Target, a DnaA/Hda family protein from Lactobacillaceae: MMNNDHLKMILVRGENYEFRERLINQAFDTGVTIVEVEQFMEDYEASQRGGQVGAQKFKDRYDDYDVLVIENLEQLAGNRAKLQEKLFDRVYARSHAGKLTVLSGNAAFIIAGESEEYLQMLSLGKNIFVG

Starting binder, a nanobody (VHH): QVQLAESGGGLVQPGGSLRLSCSASGGDGDMIAQGWYRQAPGKQRELVASILDGDDDITNYADSVKGRFTISRDNVEKRVYLEMNNLKPEDTAVYYCNALTDSGEYWGQGTQVTVSS

A model of the two together, with the target as the first chain:
Amino acid sequence: MMNNDHLKMILVRGENYEFRERLINQAFDTGVTIVEVEQFMEDYEASQRGGQVGAQKFKDRYDDYDVLVIENLEQLAGNRAKLQEKLFDRVYARSHAGKLTVLSGNAAFIIAGESEEYLQMLSLGKNIFVG
Amino acid sequence: QVQLAESGGGLVQPGGSLRLSCSASGGDGDMIAQGWYRQAPGKQRELVASILDGDDDITNYADSVKGRFTISRDNVEKRVYLEMNNLKPEDTAVYYCNALTDSGEYWGQGTQVTVSS
Repeated sequence: MMNNDHLKMILVRGENYEFRERLINQAFDTGVTIVEVEQFMEDYEASQRGGQVGAQKFKDRYDDYDVLVIENLEQLAGNRAKLQEKLFDRVYARSHAGKLTVLSGNAAFIIAGESEEYLQMLSLGKNIFVG
Repeated sequence: QVQLAESGGGLVQPGGSLRLSCSASGGDGDMIAQGWYRQAPGKQRELVASILDGDDDITNYADSVKGRFTISRDNVEKRVYLEMNNLKPEDTAVYYCNALTDSGEYWGQGTQVTVSS
């Protein structure tokens, strides 16, 4: 019996930020929330200072959006394994709740030498290449 | 340069059905996303339905048409369709085909749909 052949996750890959944004706004529901990956990292770091209550508020907030878009994902590429793990914790939780996550950025968010875990997780989503 | 042409509009009674078609010609770029918009007199143009190329087509619908309208695509013929069922007077509008490509955004000329008893 096959589990989790795909996550409810879409990868939007292209160099032109404005075009990615236009496509995302047309393709997905009005409940779209777009968060820059740097903002995600800042929110996570702030949550760590809030102990268990802060950590739960962070999860509740990010898991509650109907459609979550994380922009400029390339800023997680390279030596950022812990943050990559935390992002995918949310993607998994959202996917199991039936909620779509869109990971958007230029091609650099998939580079040679990234961890096998990160690359394998990205492979569970649908890829859309844009110009 | 992509050119889009709509067809299939017309006059129909409430509860009726229509099928809109949009053909694309020109241009060498891939069709990344296509959609249907509509504009009623005195209103802003609004998204009706969109379809995004992927392993399975990814579709989105305005709340007002969910369950009644279906967008679909024929990639071989480069056509996109809008099946409109259970039509209501408030669906009356000019319907525009839209395409998003790597070279830009393109629009058709529009086709009139009128739902009236």

The site spans a helix bearing target F19, R22, L23, Q26 and A27, the loop at target F28 and D29, and strands bearing target I10 and K126 to F129, which lead into the tail at target V130 and G131. Numbering is sequential along each chain, and residues not marked as the target's belong to the binder.

At the start, I32 in CDR1 and L100 in CDR3 cover target F19 and L23, while L52 in CDR2 reaches from the helix to target I128. Y37, S50, N60 and N98 form hydrogen bonds around target Q26, and D56, K66 and E105 make salt bridges to target K126, D29 and R22, respectively. All structures and outcomes are computed rather than measured, with each effect drawn from a comparison of predicted interfaces. Each mutant is made from, and judged against, the best design so far, called the template.

## Mutant 1

The binder is modified through L52->V/D56->E/L100->G/D102->N, and its predicted affinity falls sharply. In the template, L52 lies against target L23, A27 and I128, and L100 against target F19, R22, L23 and Q26. The mutant cannot be placed reliably. Shortening one leucine and removing the other side chain plausibly uncovers the helix, although D56->E also alters the partner of target K126.

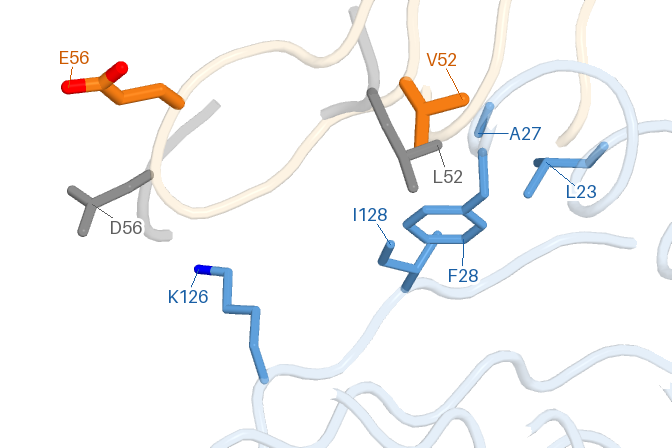
L52->V/D56->E near target L23, A27, K126 and I128, with old side chains in gray, new ones in orange and target residues in blue. Throughout, dashed lines are the polar contacts of just the one model drawn; only those that persist from model to model count as bonds in the text.

## Mutant 2

L52->M/D53->N/I58->T/L100->I is expected to leave the binder holding the target far less tightly. No dependable complex emerges. The substitutions look mild, but they reshape both leucines on the helix and put a smaller, polar threonine where I58 meets target I10. These contacts may depend on shape as well as hydrophobicity.

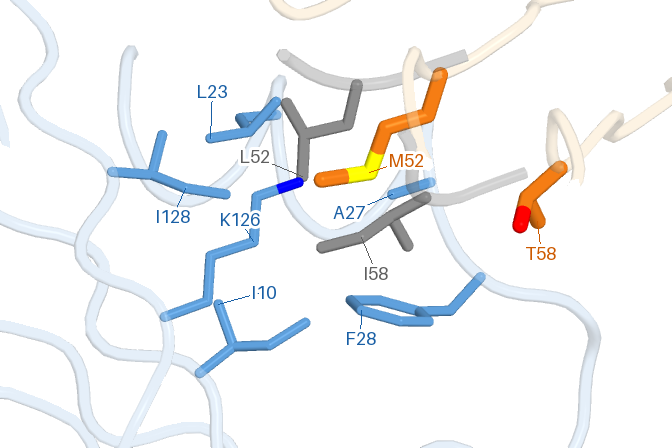
L52->M/I58->T beside target I10, L23, A27, F28 and I128.

## Mutant 3

S50->W/L52->R/N98->H/E105->Y leaves the modelled hold on the target much looser than the template's. S50 and N98 originally hydrogen-bond to target Q26, and E105 pairs with target R22. With no credible placement, the causes are inferred: rings may crowd the glutamine, arginine brings charge into the nonpolar contact made by L52, and tyrosine cannot keep the salt bridge.

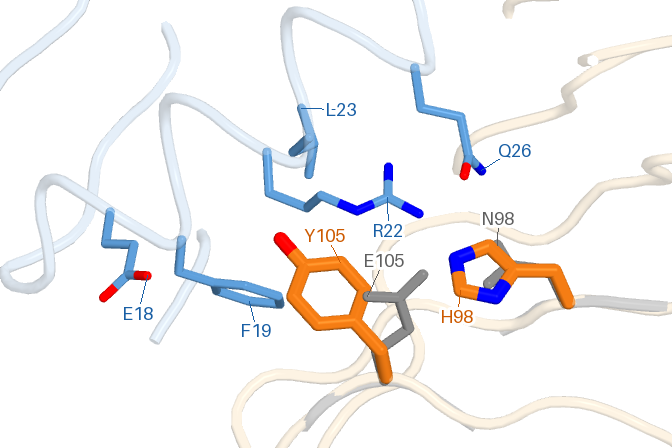
E105->Y/N98->H laid onto the template's pose, with target F19, R22, L23 and Q26.

## Mutant 4

With S50->N/D56->E/N98->E/T101->I in place, predicted binding falls steeply. The new contacts are too uncertain to read. T101 only grazes target F19 in the template, whereas S50 and N98 both bond to target Q26, so lengthening those two may disturb a closely fitted polar cluster. The starting design remains the template.

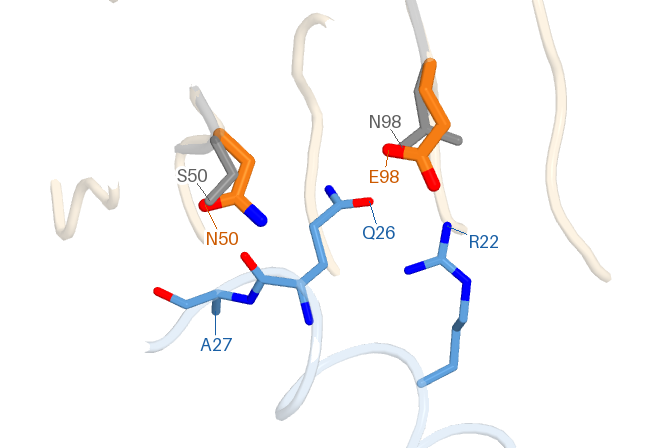
S50->N/N98->E superimposed on the template's pose, around target R22, Q26 and A27.

## Mutant 5

For I32->N/A33->L/G54->V/T101->L, the model indicates improved binding. Position 32 leaves target F19, L23 and V130 to rest on target I128 and hydrogen-bond to the backbone of target F129. L33 covers target L23, Q26 and A27, where alanine hardly reaches. V54 adds packing against target I10 and K126, and L101 makes a backbone hydrogen bond with target G131.

Elsewhere, I58 picks up target F28 and D102 picks up target F129. Wider coverage of the strands probably helps, though no single substitution can take the credit. All four are carried forward.

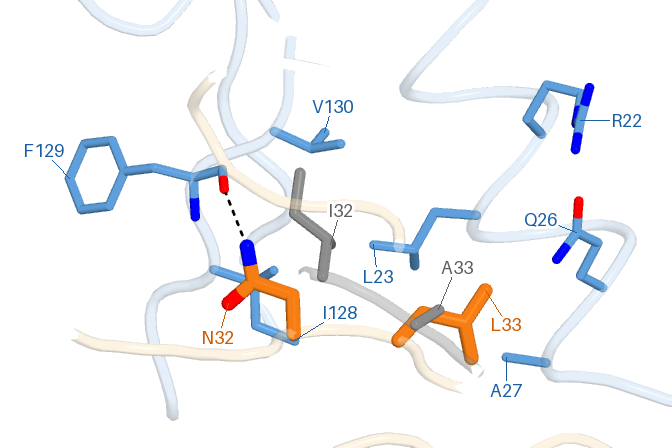
I32->N/A33->L with target L23, Q26, A27, I128, F129 and V130.

## Mutant 6

The computed change in binding for L33->F/D55->E/N98->D/L100->F is a large decrease. F33 meets the same residues as L33, and F100 trades target R22 for F19, while positions 55 and 98 remain marginal contacts. The other losses lie at unchanged residues: N32 and L101 give up their hydrogen bonds to target F129 and G131, and N60 comes off target A27. The added bulk may be shifting the binder on the site.

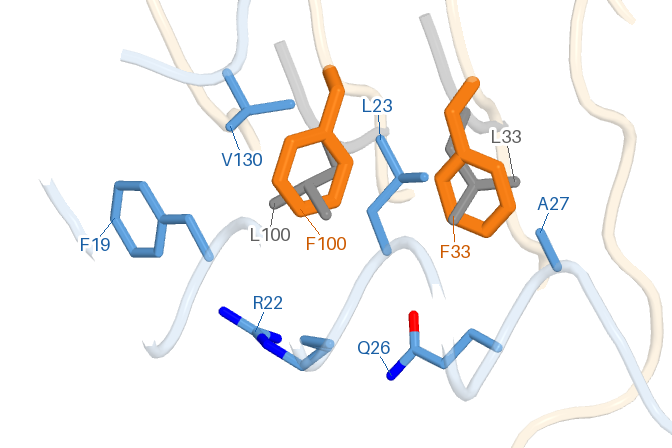
L100->F/L33->F near target F19, R22, L23, Q26, A27 and V130.

## Mutant 7

Here the binder is modified through L100->F alone, and its predicted affinity rises. Like the leucine, F100 sits against target R22, L23 and V130. The larger ring presumably fills this surface better, enough to offset losing the L52 contact with target A27 and the L101 hydrogen bond to target G131. The drop in mutant 6 therefore seems to come from its other substitutions or their combination with this one. F100 joins the template.

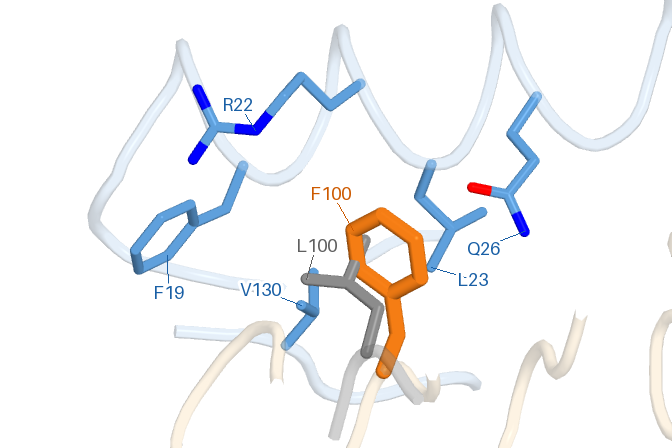
L100->F among target F19, R22, L23, Q26 and V130.

## Mutant 8

S50->Y/D53->S/I58->Y/S103->N is predicted to leave the binder attached far less tightly. The model finds no convincing arrangement. D53 and S103 are peripheral in the template, but S50 sits directly on target Q26 and I58 on target F28. Two tyrosines may simply need more room than those positions offer.

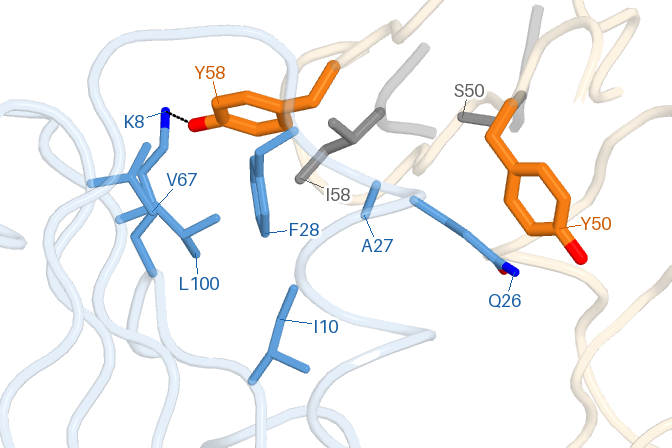
I58->Y/S50->Y beside target I10, Q26, A27 and F28.

## Mutant 9

Compared with the template, N32->D/S50->L/V54->A/D102->T makes the predicted hold much looser. No reliable geometry remains to inspect, but all four positions carry contacts in the template. Aspartate lacks the amide donor that N32 can offer the backbone of target F129, and leucine replaces a small hydroxyl with bulk at target Q26. Alanine has less reach toward target I10 and K126, and threonine alters the residue lying on target F129. Any of these could contribute.

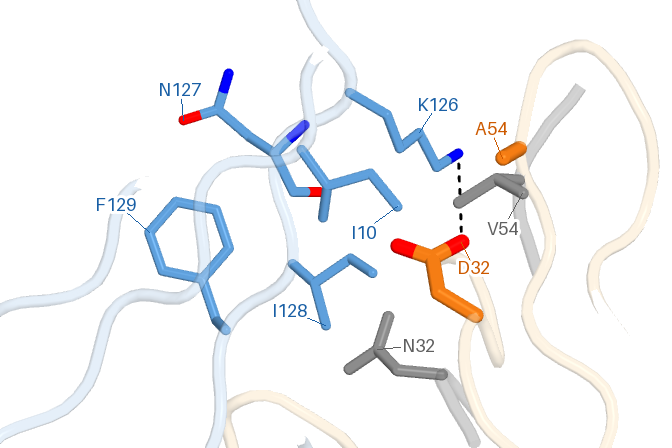
N32->D/V54->A near target I10, K126, I128 and F129.

## Mutant 10

With S50->H/V54->E/G104->R/E105->Y in place, computed binding drops a long way. The binder's position becomes uncertain. Removing E105 and adding a neighbouring arginine turns the charge near target R22 from negative to positive, which is likely unfavourable. Histidine also enlarges position 50 at target Q26, and glutamate replaces the nonpolar contact of V54 with target I10.

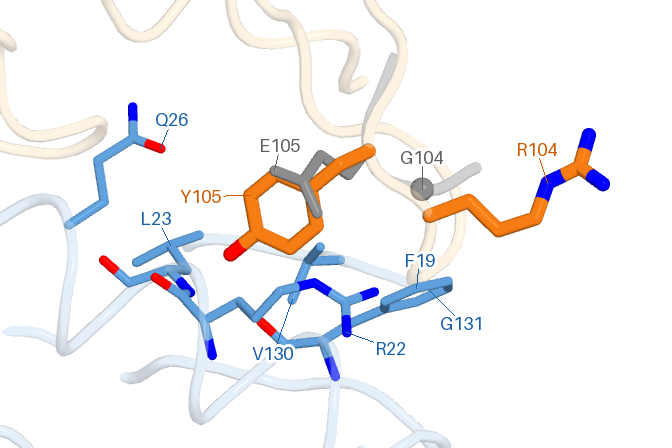
E105->Y/G104->R laid onto the template's pose, with target F19, R22, V130 and G131.

## Mutant 11

For N32->I/S103->T, the model gives essentially unaltered binding. I32 keeps the contact with target I128 but loses the hydrogen bond to target F129, and T103 loses a faint contact with target G131. F100 exchanges target V130 for F19. The hydrogen bond from position 32 thus appears dispensable here, perhaps because packing makes up for it. The template keeps N32 and S103.

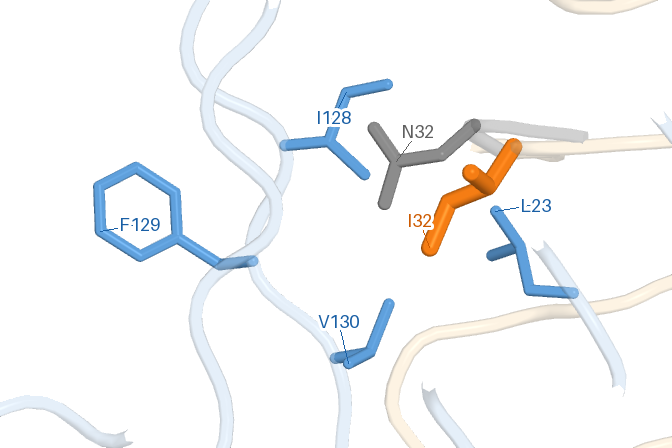
N32->I with target L23, I128, F129 and V130.

## Mutant 12

The predicted change in binding for M31->I/D53->I/L101->D is an increase. The contacts at these positions do not explain it: before and after, residue 31 has no stable partner, 53 only brushes target K126, and 101 skims the target's tail. L52 does gain packing on target A27 and F28, so the effect may be indirect, through the seating of CDR2. All three substitutions enter the template.

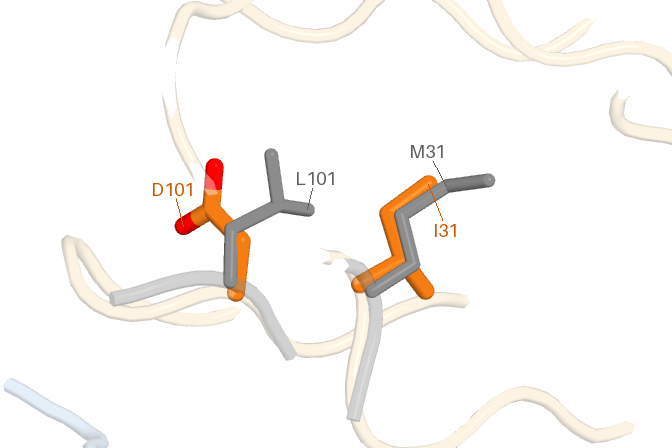
L101->D/M31->I, with no target residue near enough to be drawn.

## Mutant 13

The binder is altered through D55->Q/D102->I/G104->Y, and its expected affinity falls. Q55 stays clear of the target, I102 retains both the packing on target F129 and the backbone bond to target G131, and Y104 scarcely reaches target F19. Y37 even gains a hydrogen bond to target R22, and F100 a contact with target F19. The contacts leave this decline unexplained.

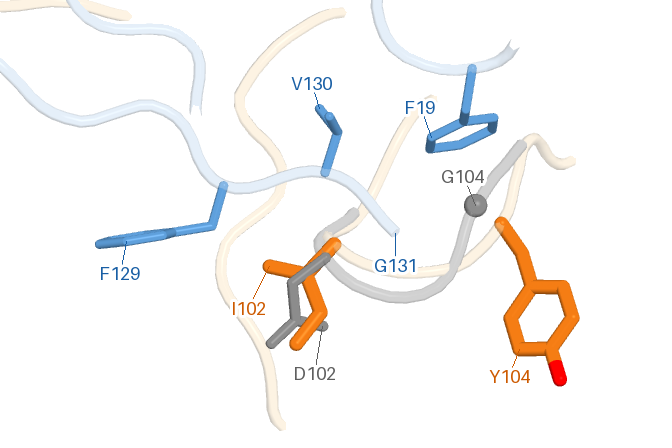
D102->I/G104->Y near target F19, F129, V130 and G131.

## Mutant 14

By prediction, D55->Q/N98->R leaves the binder gripping the target far less tightly. N98 hydrogen-bonds to target Q26 in the template, while the mutant has no trustworthy placement. Since mutant 13 keeps a defined complex with Q55, the arginine is the likelier cause. It is much longer than asparagine and would bring positive charge near target R22.

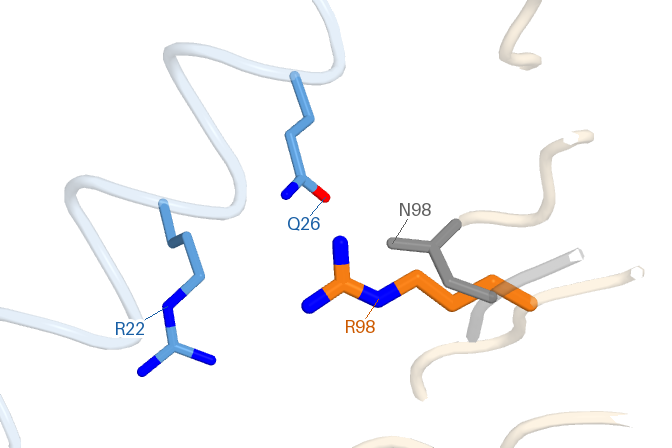
N98->R beside target R22 and Q26.

## Mutant 15

I58->P/D101->F/S103->M leaves the computed hold considerably looser, a large loss against the template. P58 no longer reaches target F28, and L52 comes away from target I128. F101 and M103 make only glancing contacts despite their size, and a new salt bridge from D56 to target K8 does not make up the difference. Proline may distort the CDR2 backbone as well as remove a hydrophobic contact.

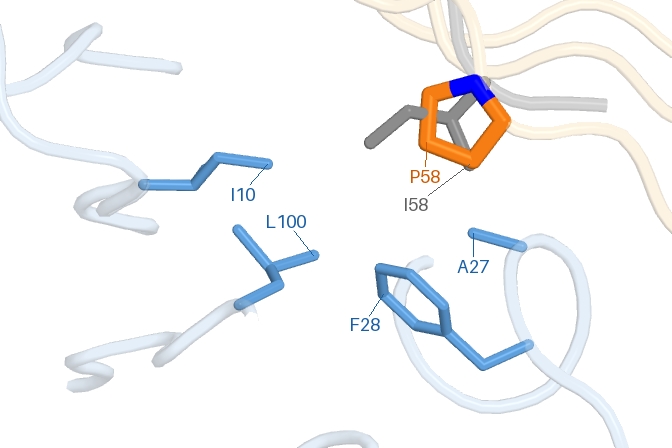
I58->P near target I10, A27 and F28.

## Mutant 16

With E105->A in place, predicted binding falls. The glutamate forms a salt bridge with target R22, which alanine hardly touches. This single substitution isolates the value of the E105 side chain, most likely its charge pairing. It also suggests that E105->Y contributes to the losses in mutants 3 and 10.

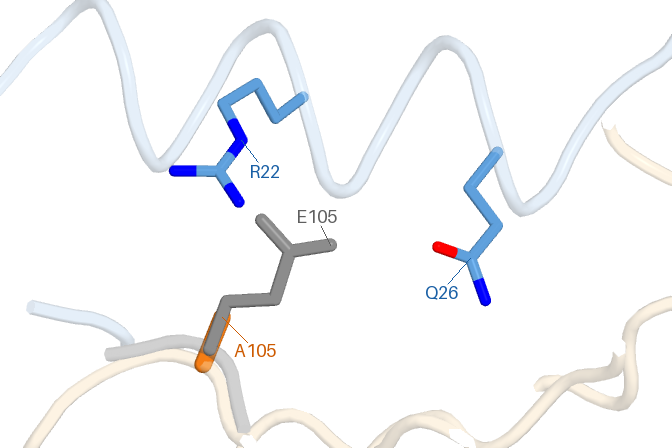
E105->A with target R22 and Q26.

## Mutant 17

For L33->N/S50->G, the model reports improved binding. N33 keeps target L23 but releases target Q26 and A27, and G50 gives up the serine's hydrogen bond and packing at target Q26. Hydrogen bonds from N32, N98 and D102 to target F129, Q26 and G131 also disappear. In exchange, Y37 settles against target R22, L52 meets target L23, and N60 bonds to the backbone of target N25.

Less bulk may let the framework and CDR2 sit closer to the helix, which fits the losses in every mutant with a larger residue at 50. The two substitutions are not tested separately, and both are kept.

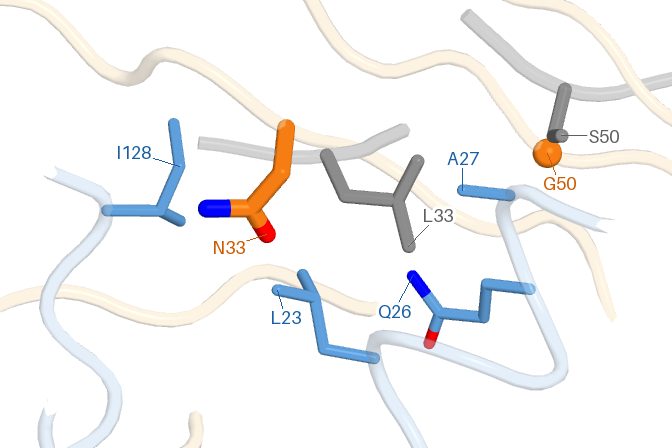
L33->N/S50->G beside target L23, Q26, A27 and I128.

## The resulting design

Mutant 17 is the best overall, with a confidently modelled interface and predicted binding far better than at the start. It carries M31->I/I32->N/A33->N/S50->G/D53->I/G54->V/L100->F/T101->D.

Its sequence is: QVQLAESGGGLVQPGGSLRLSCSASGGDGDINNQGWYRQAPGKQRELVAGILIVDDDITNYADSVKGRFTISRDNVEKRVYLEMNNLKPEDTAVYYCNAFDDSGEYWGQGTQVTVSS

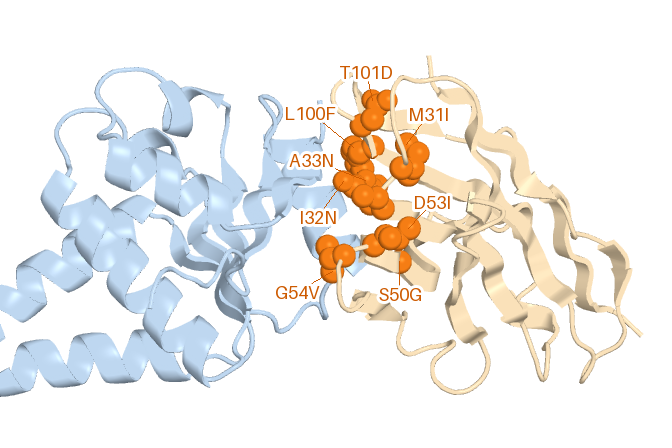
The whole final complex, with the target in pale blue, the binder in pale orange and side chains that differ from the start as orange spheres.

## What the target wants

The predictions favour hydrophobic cover across the target's helix and adjoining strands. Phenylalanine is preferred to leucine at binder position 100, where it lies on target F19, R22, L23 and V130. Aliphatic side chains serve in CDR2, with L52 on target L23, A27 and I128, V54 on target K126, and I58 on target F28.

Polar contacts surround this packing. Glutamate is favoured at 105, opposite target R22. The best design also has Y37 bonded to target Q26, N60 to the target backbone nearby, and K66 paired with target D29, although none of these three is varied. Position 32 appears to accept asparagine or isoleucine against target I128, and glycine at 50 is favoured together with asparagine at 33.

The predictions argue against anything larger than serine at 50, charged or bulky replacements for N98, replacing L52 or I58, and removing the acid at 105. Only the preferences at 100 and 105 rest on single substitutions, and the rest are inferred from substitutions made together.